User: I have a nanobody and its target, a W2 domain-containing protein from Mortierellaceae.

Target: MAREIKTRSKLLKRFVTTEKHQRALLGGFERAIVESKTLMQKAPLILKAFYDNDIVDEEVILKWGEKPTKKYVSRESAKDVRTRVEPFLRWLAEAEEDSDEDSDEE

Starting nanobody: QVQLVETGGGLVQAGGSLRLSCATSGFISDDDVMGWYRQAPGKERELVASIDGLDVTKYADSVKGRFTISRDNAKNTISLEMNSLKPDDTAVYYCNIRNIFNPRKNNWGQGTQVTVSS

Folding the sequences together gives this model.
Amino acid sequence: MAREIKTRSKLLKRFVTTEKHQRALLGGFERAIVESKTLMQKAPLILKAFYDNDIVDEEVILKWGEKPTKKYVSRESAKDVRTRVEPFLRWLAEAEEDSDEDSDEE
Amino acid sequence: QVQLVETGGGLVQAGGSLRLSCATSGFISDDDVMGWYRQAPGKERELVASIDGLDVTKYADSVKGRFTISRDNAKNTISLEMNSLKPDDTAVYYCNIRNIFNPRKNNWGQGTQVTVSS
């Protein structure tokens, strides 16, 4: 999953260029992970891959995290997704306030 | 608290192979990164290989093509297959588990000696 995202990130960025496109991508992701226990467990890492490869902007991810809606999945499932990815969302919000990058810190 | 125990170290001739294993205990999250580090005398500890919850691997340039990290979920272990060993690979090898999102979760094993003779 993350290897596919990294490999195809250049192509994805050609088609996912606007906030609207990024929100639609997150909606499709939401629908995919609620149908798979394995993807749900790995959801924070998948979102981090979207962030790391500049596929979805930080602001879009954080706004998405704050507002569980029933546009793509049930409201209950939308809340479950945000609960599962909360460690990533918290990490992302703290990284915005910290100048150090998270990966491979000494 | 996760406990880590390394095995498989020892003495081997240059060109030989070894397989290190790390038995893990306690809770392992999909958000954890597991890896192998090494430290030779007089040198800083360096990353050798890591594997995350998406099975994305990372290797030091000095070991690419020779070492393979793997995870065995059935045995709750991570392994480092080391082939084509060189004297420069001589070091104490440490298993590590850290959490990507929580820097306070960072656990180390006690280390296992690998010695490669020429």

How does this design sit?

Reply: Every structure and binding effect here is a computed prediction, not a measurement. Numbering runs sequentially along each chain, without an antibody scheme.

The nanobody meets a mostly helical surface. In CDR1, Asp31 forms a salt bridge with target Arg84. In CDR2, Gly53 hydrogen-bonds through its backbone to target Lys42, and Leu54 rests against Ala2, Lys42 and Leu45. In CDR3, Ile100 leans on target Lys48, while Phe101 sits among Pro44, Leu45, Lys48, Pro87, Phe88 and Trp91. Each step substitutes nanobody residues in the parent, meaning the best design so far.

User: Asp30 grazes target Gln41, Lys42, Leu45 and Arg84, and Phe101 occupies the site you describe. Is Asp30Tyr/Phe101Ile harmful or helpful?

Reply: Very harmful, the prediction says, so the parent stays. No reliable pose emerges, which leaves no new contacts to read. Isoleucine may fill the site less well than a flat ring, but the bulky tyrosine could also be responsible.

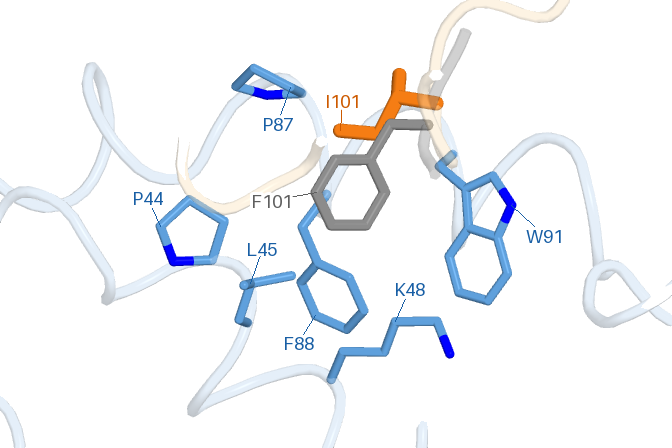
Phe101Ile overlaid on the parent's pose near target Pro44, Phe88 and Trp91, with the old side chain gray, the new one orange and target residues blue. Only one of the repeated predictions is pictured each time, with dashes for its possible hydrogen bonds; the discussion ignores those that don't recur across predictions.

User: Phe101's ring touches target Pro44, Phe88 and Trp91, among others. Would Phe101Tyr tighten or loosen the grip?

Reply: Loosen it greatly, as modelled, with no trustworthy placement. The only addition is a hydroxyl, which suggests that this largely nonpolar site lacks room for it or a hydrogen-bonding partner.

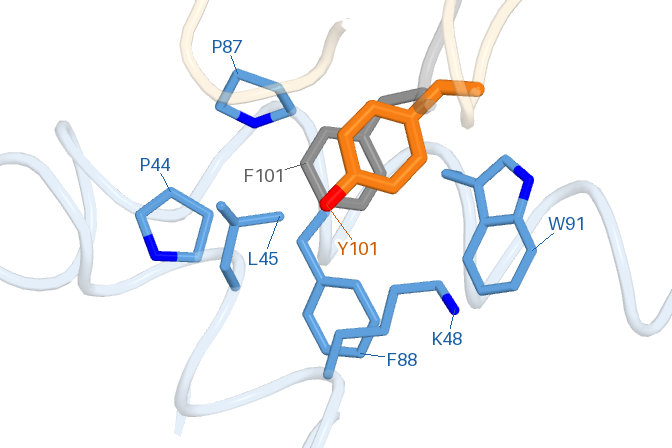
Phe101Tyr with target Pro44, Leu45, Phe88 and Trp91.

User: Gly53 has its backbone bond to target Lys42, and Leu54 contacts Ala2, Lys42 and Leu45. Give me a call on Gly53Ala/Leu54Tyr: keep, cut, or indifferent?

Reply: Cut; predicted binding worsens sharply, and the pose becomes uncertain. Tyrosine may be too bulky for leucine's place, though its effect cannot be separated from alanine's.

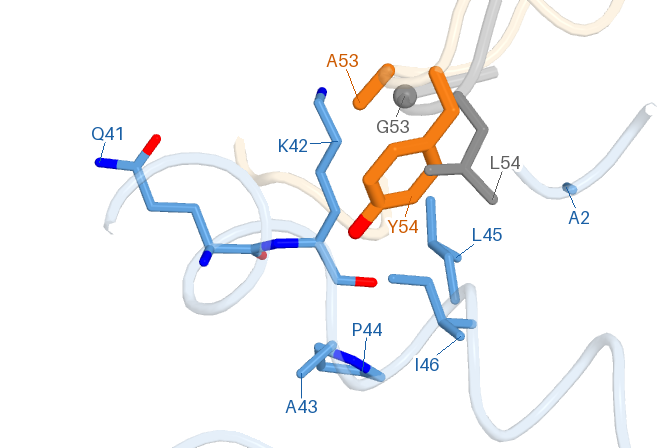
Gly53Ala/Leu54Tyr overlaid on the parent's pose near target Ala2, Lys42 and Leu45.

User: Leu54 and Phe101 both touch target Leu45. If Leu54Ile/Phe101Met were made, would binding suffer?

Reply: Yes, predicted binding suffers badly, with no dependable pose. Both substitutions stay hydrophobic, so shape probably matters: isoleucine branches closer to the backbone, and methionine replaces a rigid ring with a flexible chain.

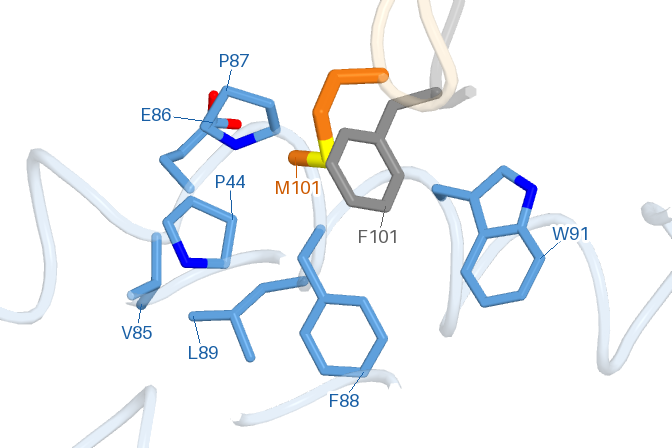
Phe101Met overlaid on the parent's pose near target Pro44, Pro87, Phe88 and Trp91.

User: Asp31 pairs with target Arg84, Gly53 bonds to Lys42, and Phe101 lies against Phe88 and Trp91. Does Asp31Tyr/Gly53Phe/Phe101Ile compromise binding relative to the parent?

Reply: Yes, severely, according to the prediction, and the nanobody cannot be placed with confidence. The step removes a charge, adds bulk at a glycine and takes away the ring at 101. Any of these could be costly.

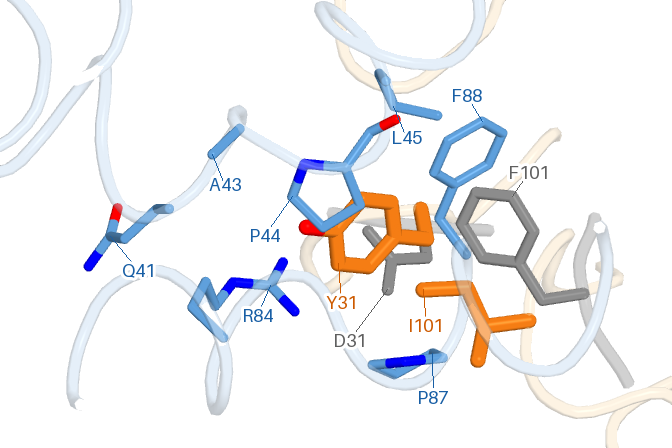
Asp31Tyr/Phe101Ile overlaid on the parent's pose near target Pro44, Arg84 and Phe88.

User: Ile100 rests on target Lys48. Is Ile100Arg harmful or helpful?

Reply: Apparently very harmful to predicted binding, leaving no credible pose. Arginine would put a long, positively charged side chain beside a positive lysine, so repulsion or crowding is a reasonable inference.

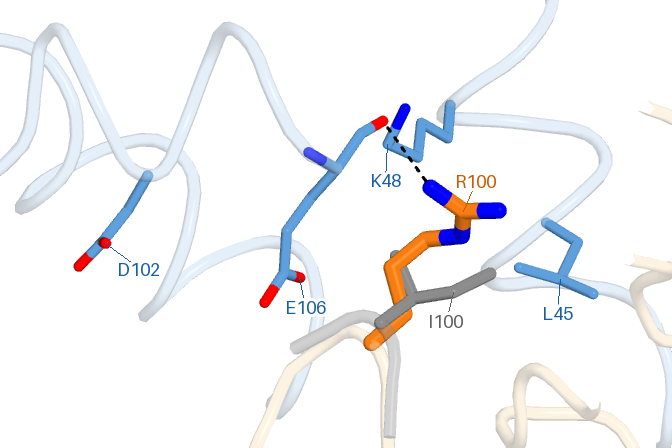
Ile100Arg with target Leu45, Lys48, Asp102 and Glu106.

User: Asp30 skims target Gln41 and its neighbors, Gly53 bonds to Lys42, and Phe101 touches Phe88 and Trp91. Would Asp30Pro/Gly53Arg/Phe101Ile tighten or loosen the grip?

Reply: Loosen it drastically in the model, which finds no convincing arrangement. Arginine near target Lys42 and the missing ring are both plausible causes. The result says little about proline by itself.

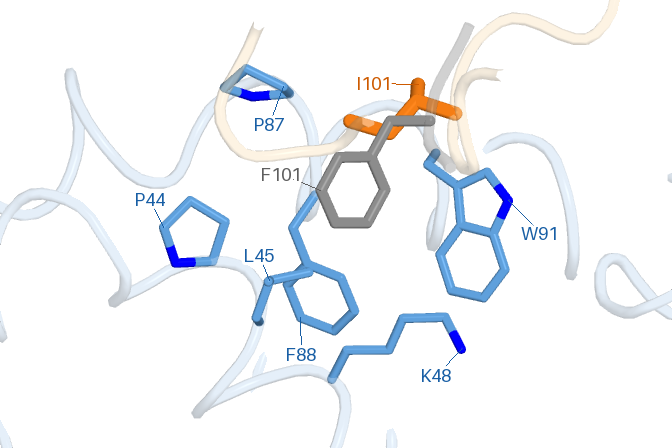
Phe101Ile overlaid on the parent's pose near target Pro44, Pro87, Phe88 and Trp91.

User: Val56 only brushes target Ala2 and Arg3, while Ile100 leans on Lys48. What is your call on Val56Glu/Ile100Val?

Reply: Keep; predicted binding improves, and this becomes the parent. Glu56 lies against target Ala2 and hydrogen-bonds to the backbone of Arg3. Val100, although smaller, touches Leu45 as well as Lys48. A polar anchor at the target's N-terminus and a snugger CDR3 could both contribute, but neither is tested alone.

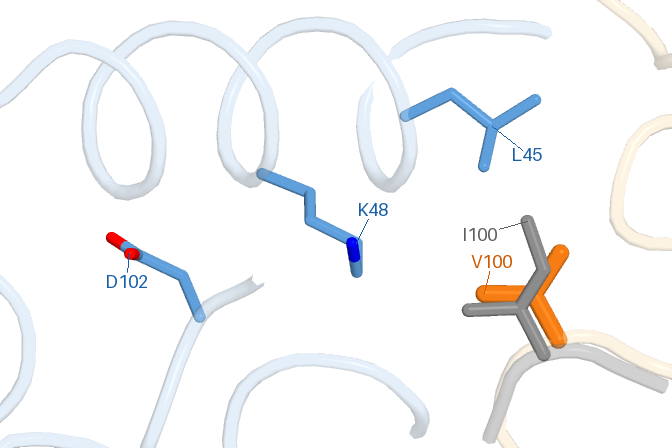
Ile100Val with target Leu45, Lys48 and Asp102.

User: In this parent, Asp30 sits against target Gln41. If Asp30Pro were made, would binding suffer?

Reply: No, binding is actually predicted to improve, so Pro30 joins the parent. It still touches target Gln41, and Gly53 loses its backbone bond to Lys42, so the contacts do not explain the gain. Proline restricts the backbone and may hold CDR1 in a suitable shape.

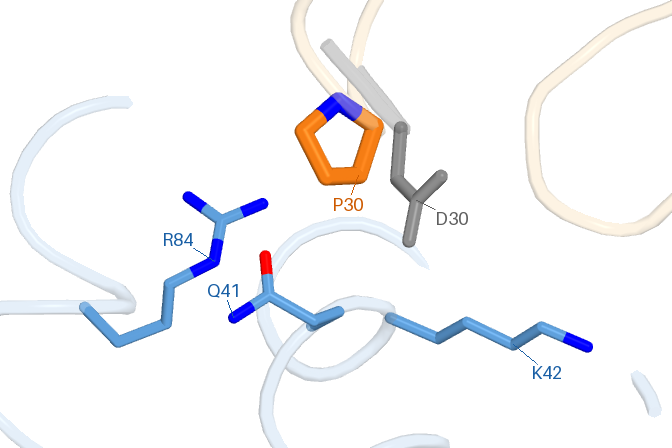
Asp30Pro with target Gln41, Lys42 and Arg84.

User: Leu54 now contacts target Met1, Ala2, Lys42 and Leu45, and Val100 contacts Leu45 and Lys48. Does Leu54Ile/Val100Glu compromise binding?

Reply: Yes, predicted binding is worse, and the parent stands. The contacts alone would suggest otherwise. Ile54 keeps leucine's partners and adds a backbone-to-backbone hydrogen bond with target Ala2. Glu100 keeps valine's and forms a salt bridge with Lys48, while Glu56 gains one with Lys6. Stripping water from a carboxylate beside target Leu45 may cost more than the bridge repays, though the two substitutions are confounded.

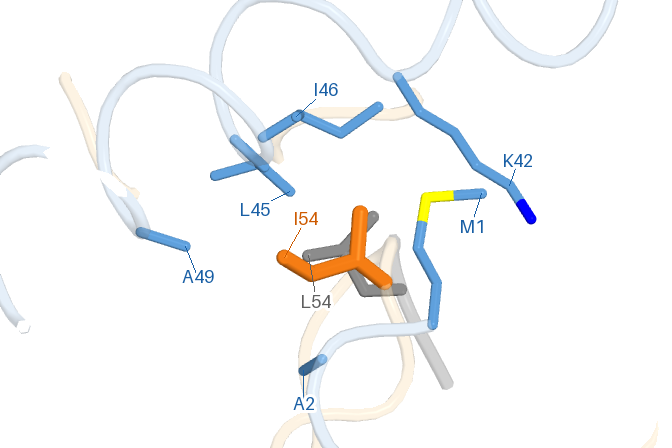
Leu54Ile with target Met1, Ala2, Lys42, Leu45 and Ile46.

User: Asp31 touches target Pro44 and pairs with Arg84, and Phe101 retains its original neighbors. Is Asp31Glu/Phe101Met harmful or helpful?

Reply: Strongly harmful, by the prediction. Glu31 preserves both of aspartate's interactions, but Met101 no longer reaches target Leu45. Val100 loses Leu45 and Lys48, and Leu54 loses Lys42. Pro30 gains contact with target Lys42 and Glu56 a salt bridge with Lys6, evidently without compensating. The ring may help seat the neighboring residues, although the longer Glu31 could also shift the fit.

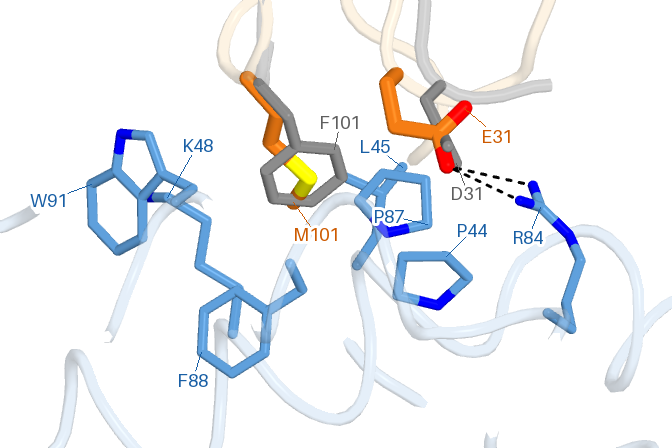
Asp31Glu/Phe101Met with target Pro44, Leu45, Arg84 and Phe88.

User: Leu54, Val100 and Phe101 all meet target Leu45. Would Leu54Tyr/Val100Leu/Phe101Leu tighten or loosen the grip?

Reply: The modelled grip loosens enormously, and no reliable pose remains. Reshaping three residues around the same target leucine probably spoils their joint fit, with no way to apportion blame.

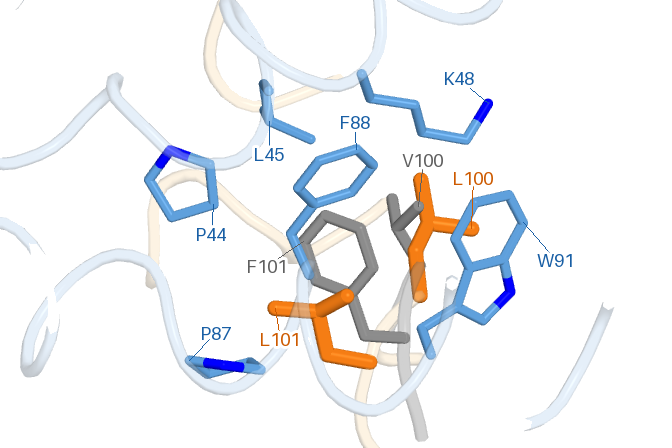
Val100Leu/Phe101Leu overlaid on the parent's pose near target Leu45, Lys48 and Trp91.

User: Pro30 rests on target Gln41, and Phe101 against Pro87, Phe88 and Trp91. Keep, cut, or indifferent on Pro30Ser/Phe101Asn?

Reply: Cut; expected binding falls steeply, and the placement is unresolved. Asparagine offers a small polar amide to a mostly hydrophobic site, while serine gives up proline's rigidity. Both may hurt.

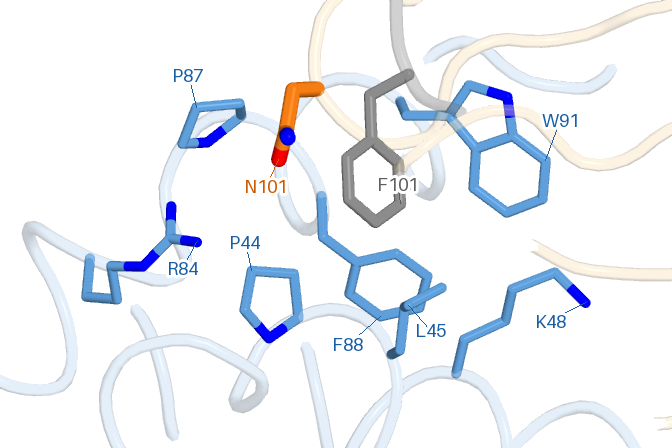
Phe101Asn with target Pro44, Leu45, Phe88 and Trp91.

User: Pro30 touches target Gln41, and Leu54 lies between the N-terminus and Lys42 and Leu45. If Pro30Leu/Leu54Tyr were made, would binding suffer?

Reply: Yes, heavily in the prediction, with no trustworthy pose even though Phe101 is intact. Tyr54 has fared poorly in each combination, consistent with limited room there, but losing Pro30 could matter too.

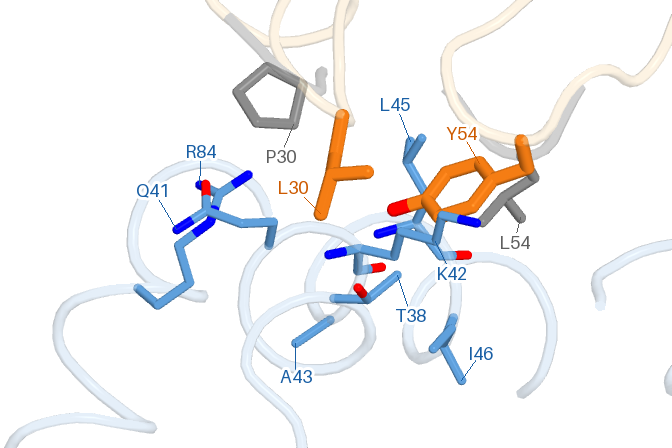
Pro30Leu/Leu54Tyr overlaid on the parent's pose near target Gln41, Lys42 and Leu45.

User: Val33 has no persistent target contact, Gly53 now just grazes target Lys42 and Leu45, and Leu54 touches those two plus Met1 and Ala2. Does Val33Ala/Gly53Asn/Leu54Ile compromise binding?

Reply: No, it is a predicted improvement and becomes the parent. Asn53 settles against target Lys42. Ile54 keeps leucine's partners, adds Ile46 and makes the backbone hydrogen bond with Ala2. Ala33 still has no steady contact. Elsewhere, Asp52 gains contact with target Leu45 and Glu56 bridges to Lys6, while Asp31 leaves Pro44.

CDR2 seems to fit more closely, though no single substitution can take the credit. The earlier setbacks involving Ile54 may therefore owe more to the accompanying Met101 or Glu100.

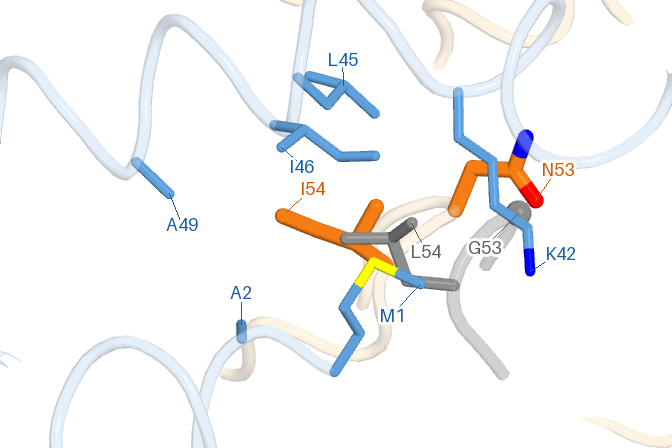
Gly53Asn/Leu54Ile with target Ala2, Lys42, Leu45 and Ile46.

User: Pro30 still meets target Gln41, while the nanobody's Arg98 has no lasting target contact. Is Pro30Glu/Arg98Asp harmful or helpful?

Reply: Very harmful, as computed, with no dependable pose. Beyond removing proline, the step makes the nanobody considerably more negative. Arg98 might support CDR3 without touching the target, but the contacts cannot establish that.

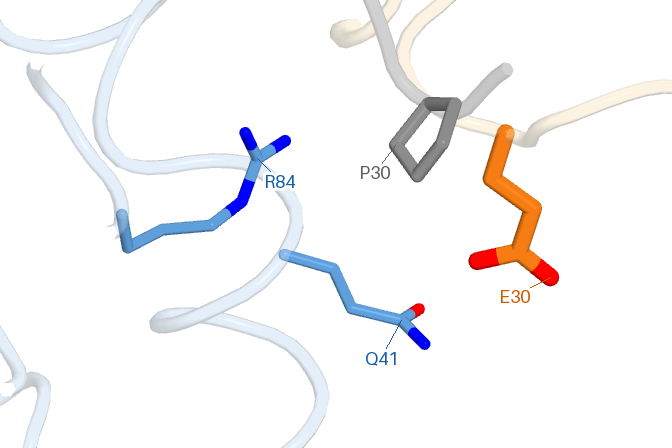
Pro30Glu overlaid on the parent's pose near target Gln41 and Arg84.

User: Phe101 remains among target Pro44, Leu45, Lys48, Pro87, Phe88 and Trp91. Would Phe101Val tighten or loosen the grip?

Reply: Loosen it dramatically, the model indicates, and the pose becomes uncertain. This single substitution shows that being hydrophobic is not enough here. Valine is probably too short to span the surface the ring covers.

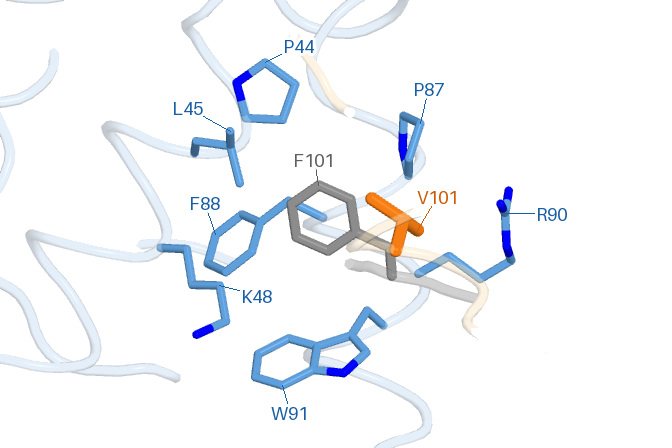
Phe101Val overlaid on the parent's pose near target Pro44, Pro87, Phe88 and Trp91.

User: Pro30 touches target Gln41, Ile54 contacts Ala2, Ile46 and their neighbors, and Phe101 lies against Phe88 and Trp91. What is your call on Pro30Leu/Ile54Val/Phe101Leu?

Reply: Cut; predicted binding is far worse, with no credible placement. Two hydrophobic side chains shrink while CDR1 loses its proline, so poorer filling and a looser loop could both contribute.

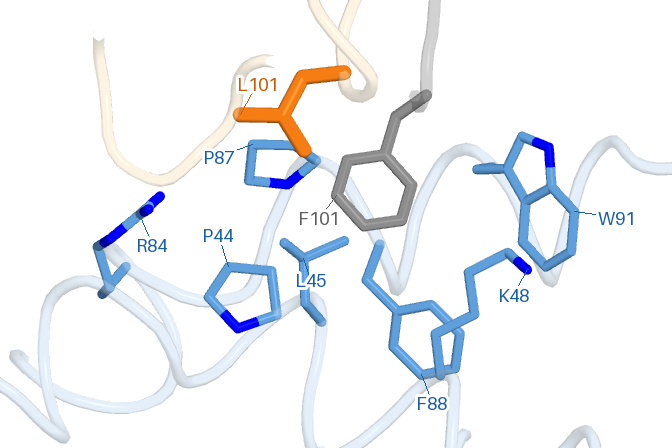
Phe101Leu overlaid on the parent's pose near target Pro44, Leu45, Phe88 and Trp91.

User: Asp31 pairs with target Arg84, and Phe101 holds its usual place by Pro87 and Trp91. If Asp31Tyr/Phe101Leu were made, would binding suffer?

Reply: Yes, predicted binding suffers greatly, and no convincing pose appears. Tyrosine cannot form the salt bridge, and leucine lacks the ring's broad face. Their separate costs are unknown.

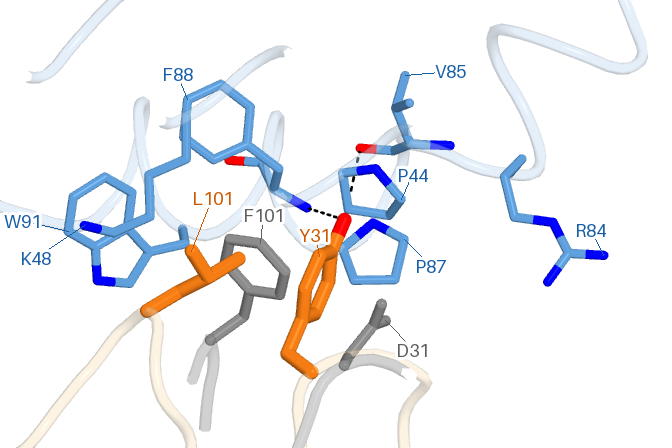
Asp31Tyr/Phe101Leu with target Pro44, Arg84, Phe88 and Trp91.

User: Which design comes out best overall?

Reply: The one carrying Asp30Pro/Val33Ala/Gly53Asn/Leu54Ile/Val56Glu/Ile100Val. Its predicted binding is far better than the start's, and its interface is modelled with confidence.

Final nanobody: QVQLVETGGGLVQAGGSLRLSCATSGFISPDDAMGWYRQAPGKERELVASIDNIDETKYADSVKGRFTISRDNAKNTISLEMNSLKPDDTAVYYCNIRNVFNPRKNNWGQGTQVTVSS

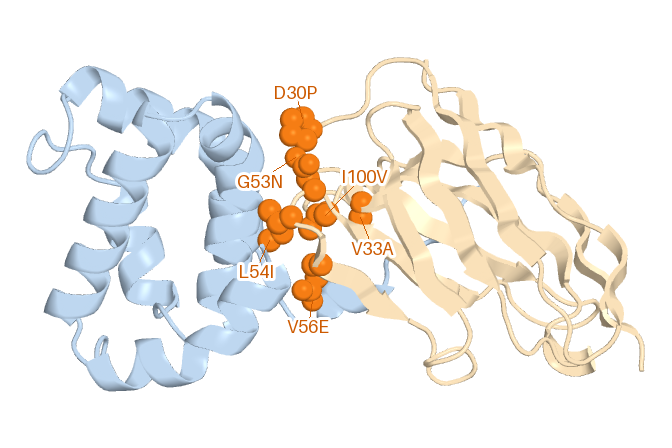
The final complex, with the target pale blue, the nanobody pale orange and side chains that differ from the start as orange spheres.

User: What does this target want from a binder?

Reply: The predictions favor phenylalanine at 101, set among target Pro44, Leu45, Lys48, Pro87, Phe88 and Trp91. Every variant replacing it fares far worse, including tyrosine and valine alone. They also favor compact hydrophobic side chains around target Leu45: valine at 100, and isoleucine at 54, which reaches Ile46 and bonds to Ala2's backbone.

Around that core, they favor the acidic Asp31 and Glu56, facing target Arg84 and Lys6, with Asp52 against Leu45, asparagine at 53 against Lys42, and proline at 30 beside Gln41. Proline is the only gain isolated by a single substitution; the others come in groups.

The predictions argue against arginine at 100 and, on the weaker evidence of combined substitutions, against glutamate there, tyrosine at 31 or 54, bulky residues at 53, and giving up Pro30. They favor a close hydrophobic fit with charge pairs at its edges, since an extra salt bridge does not by itself ensure better predicted binding.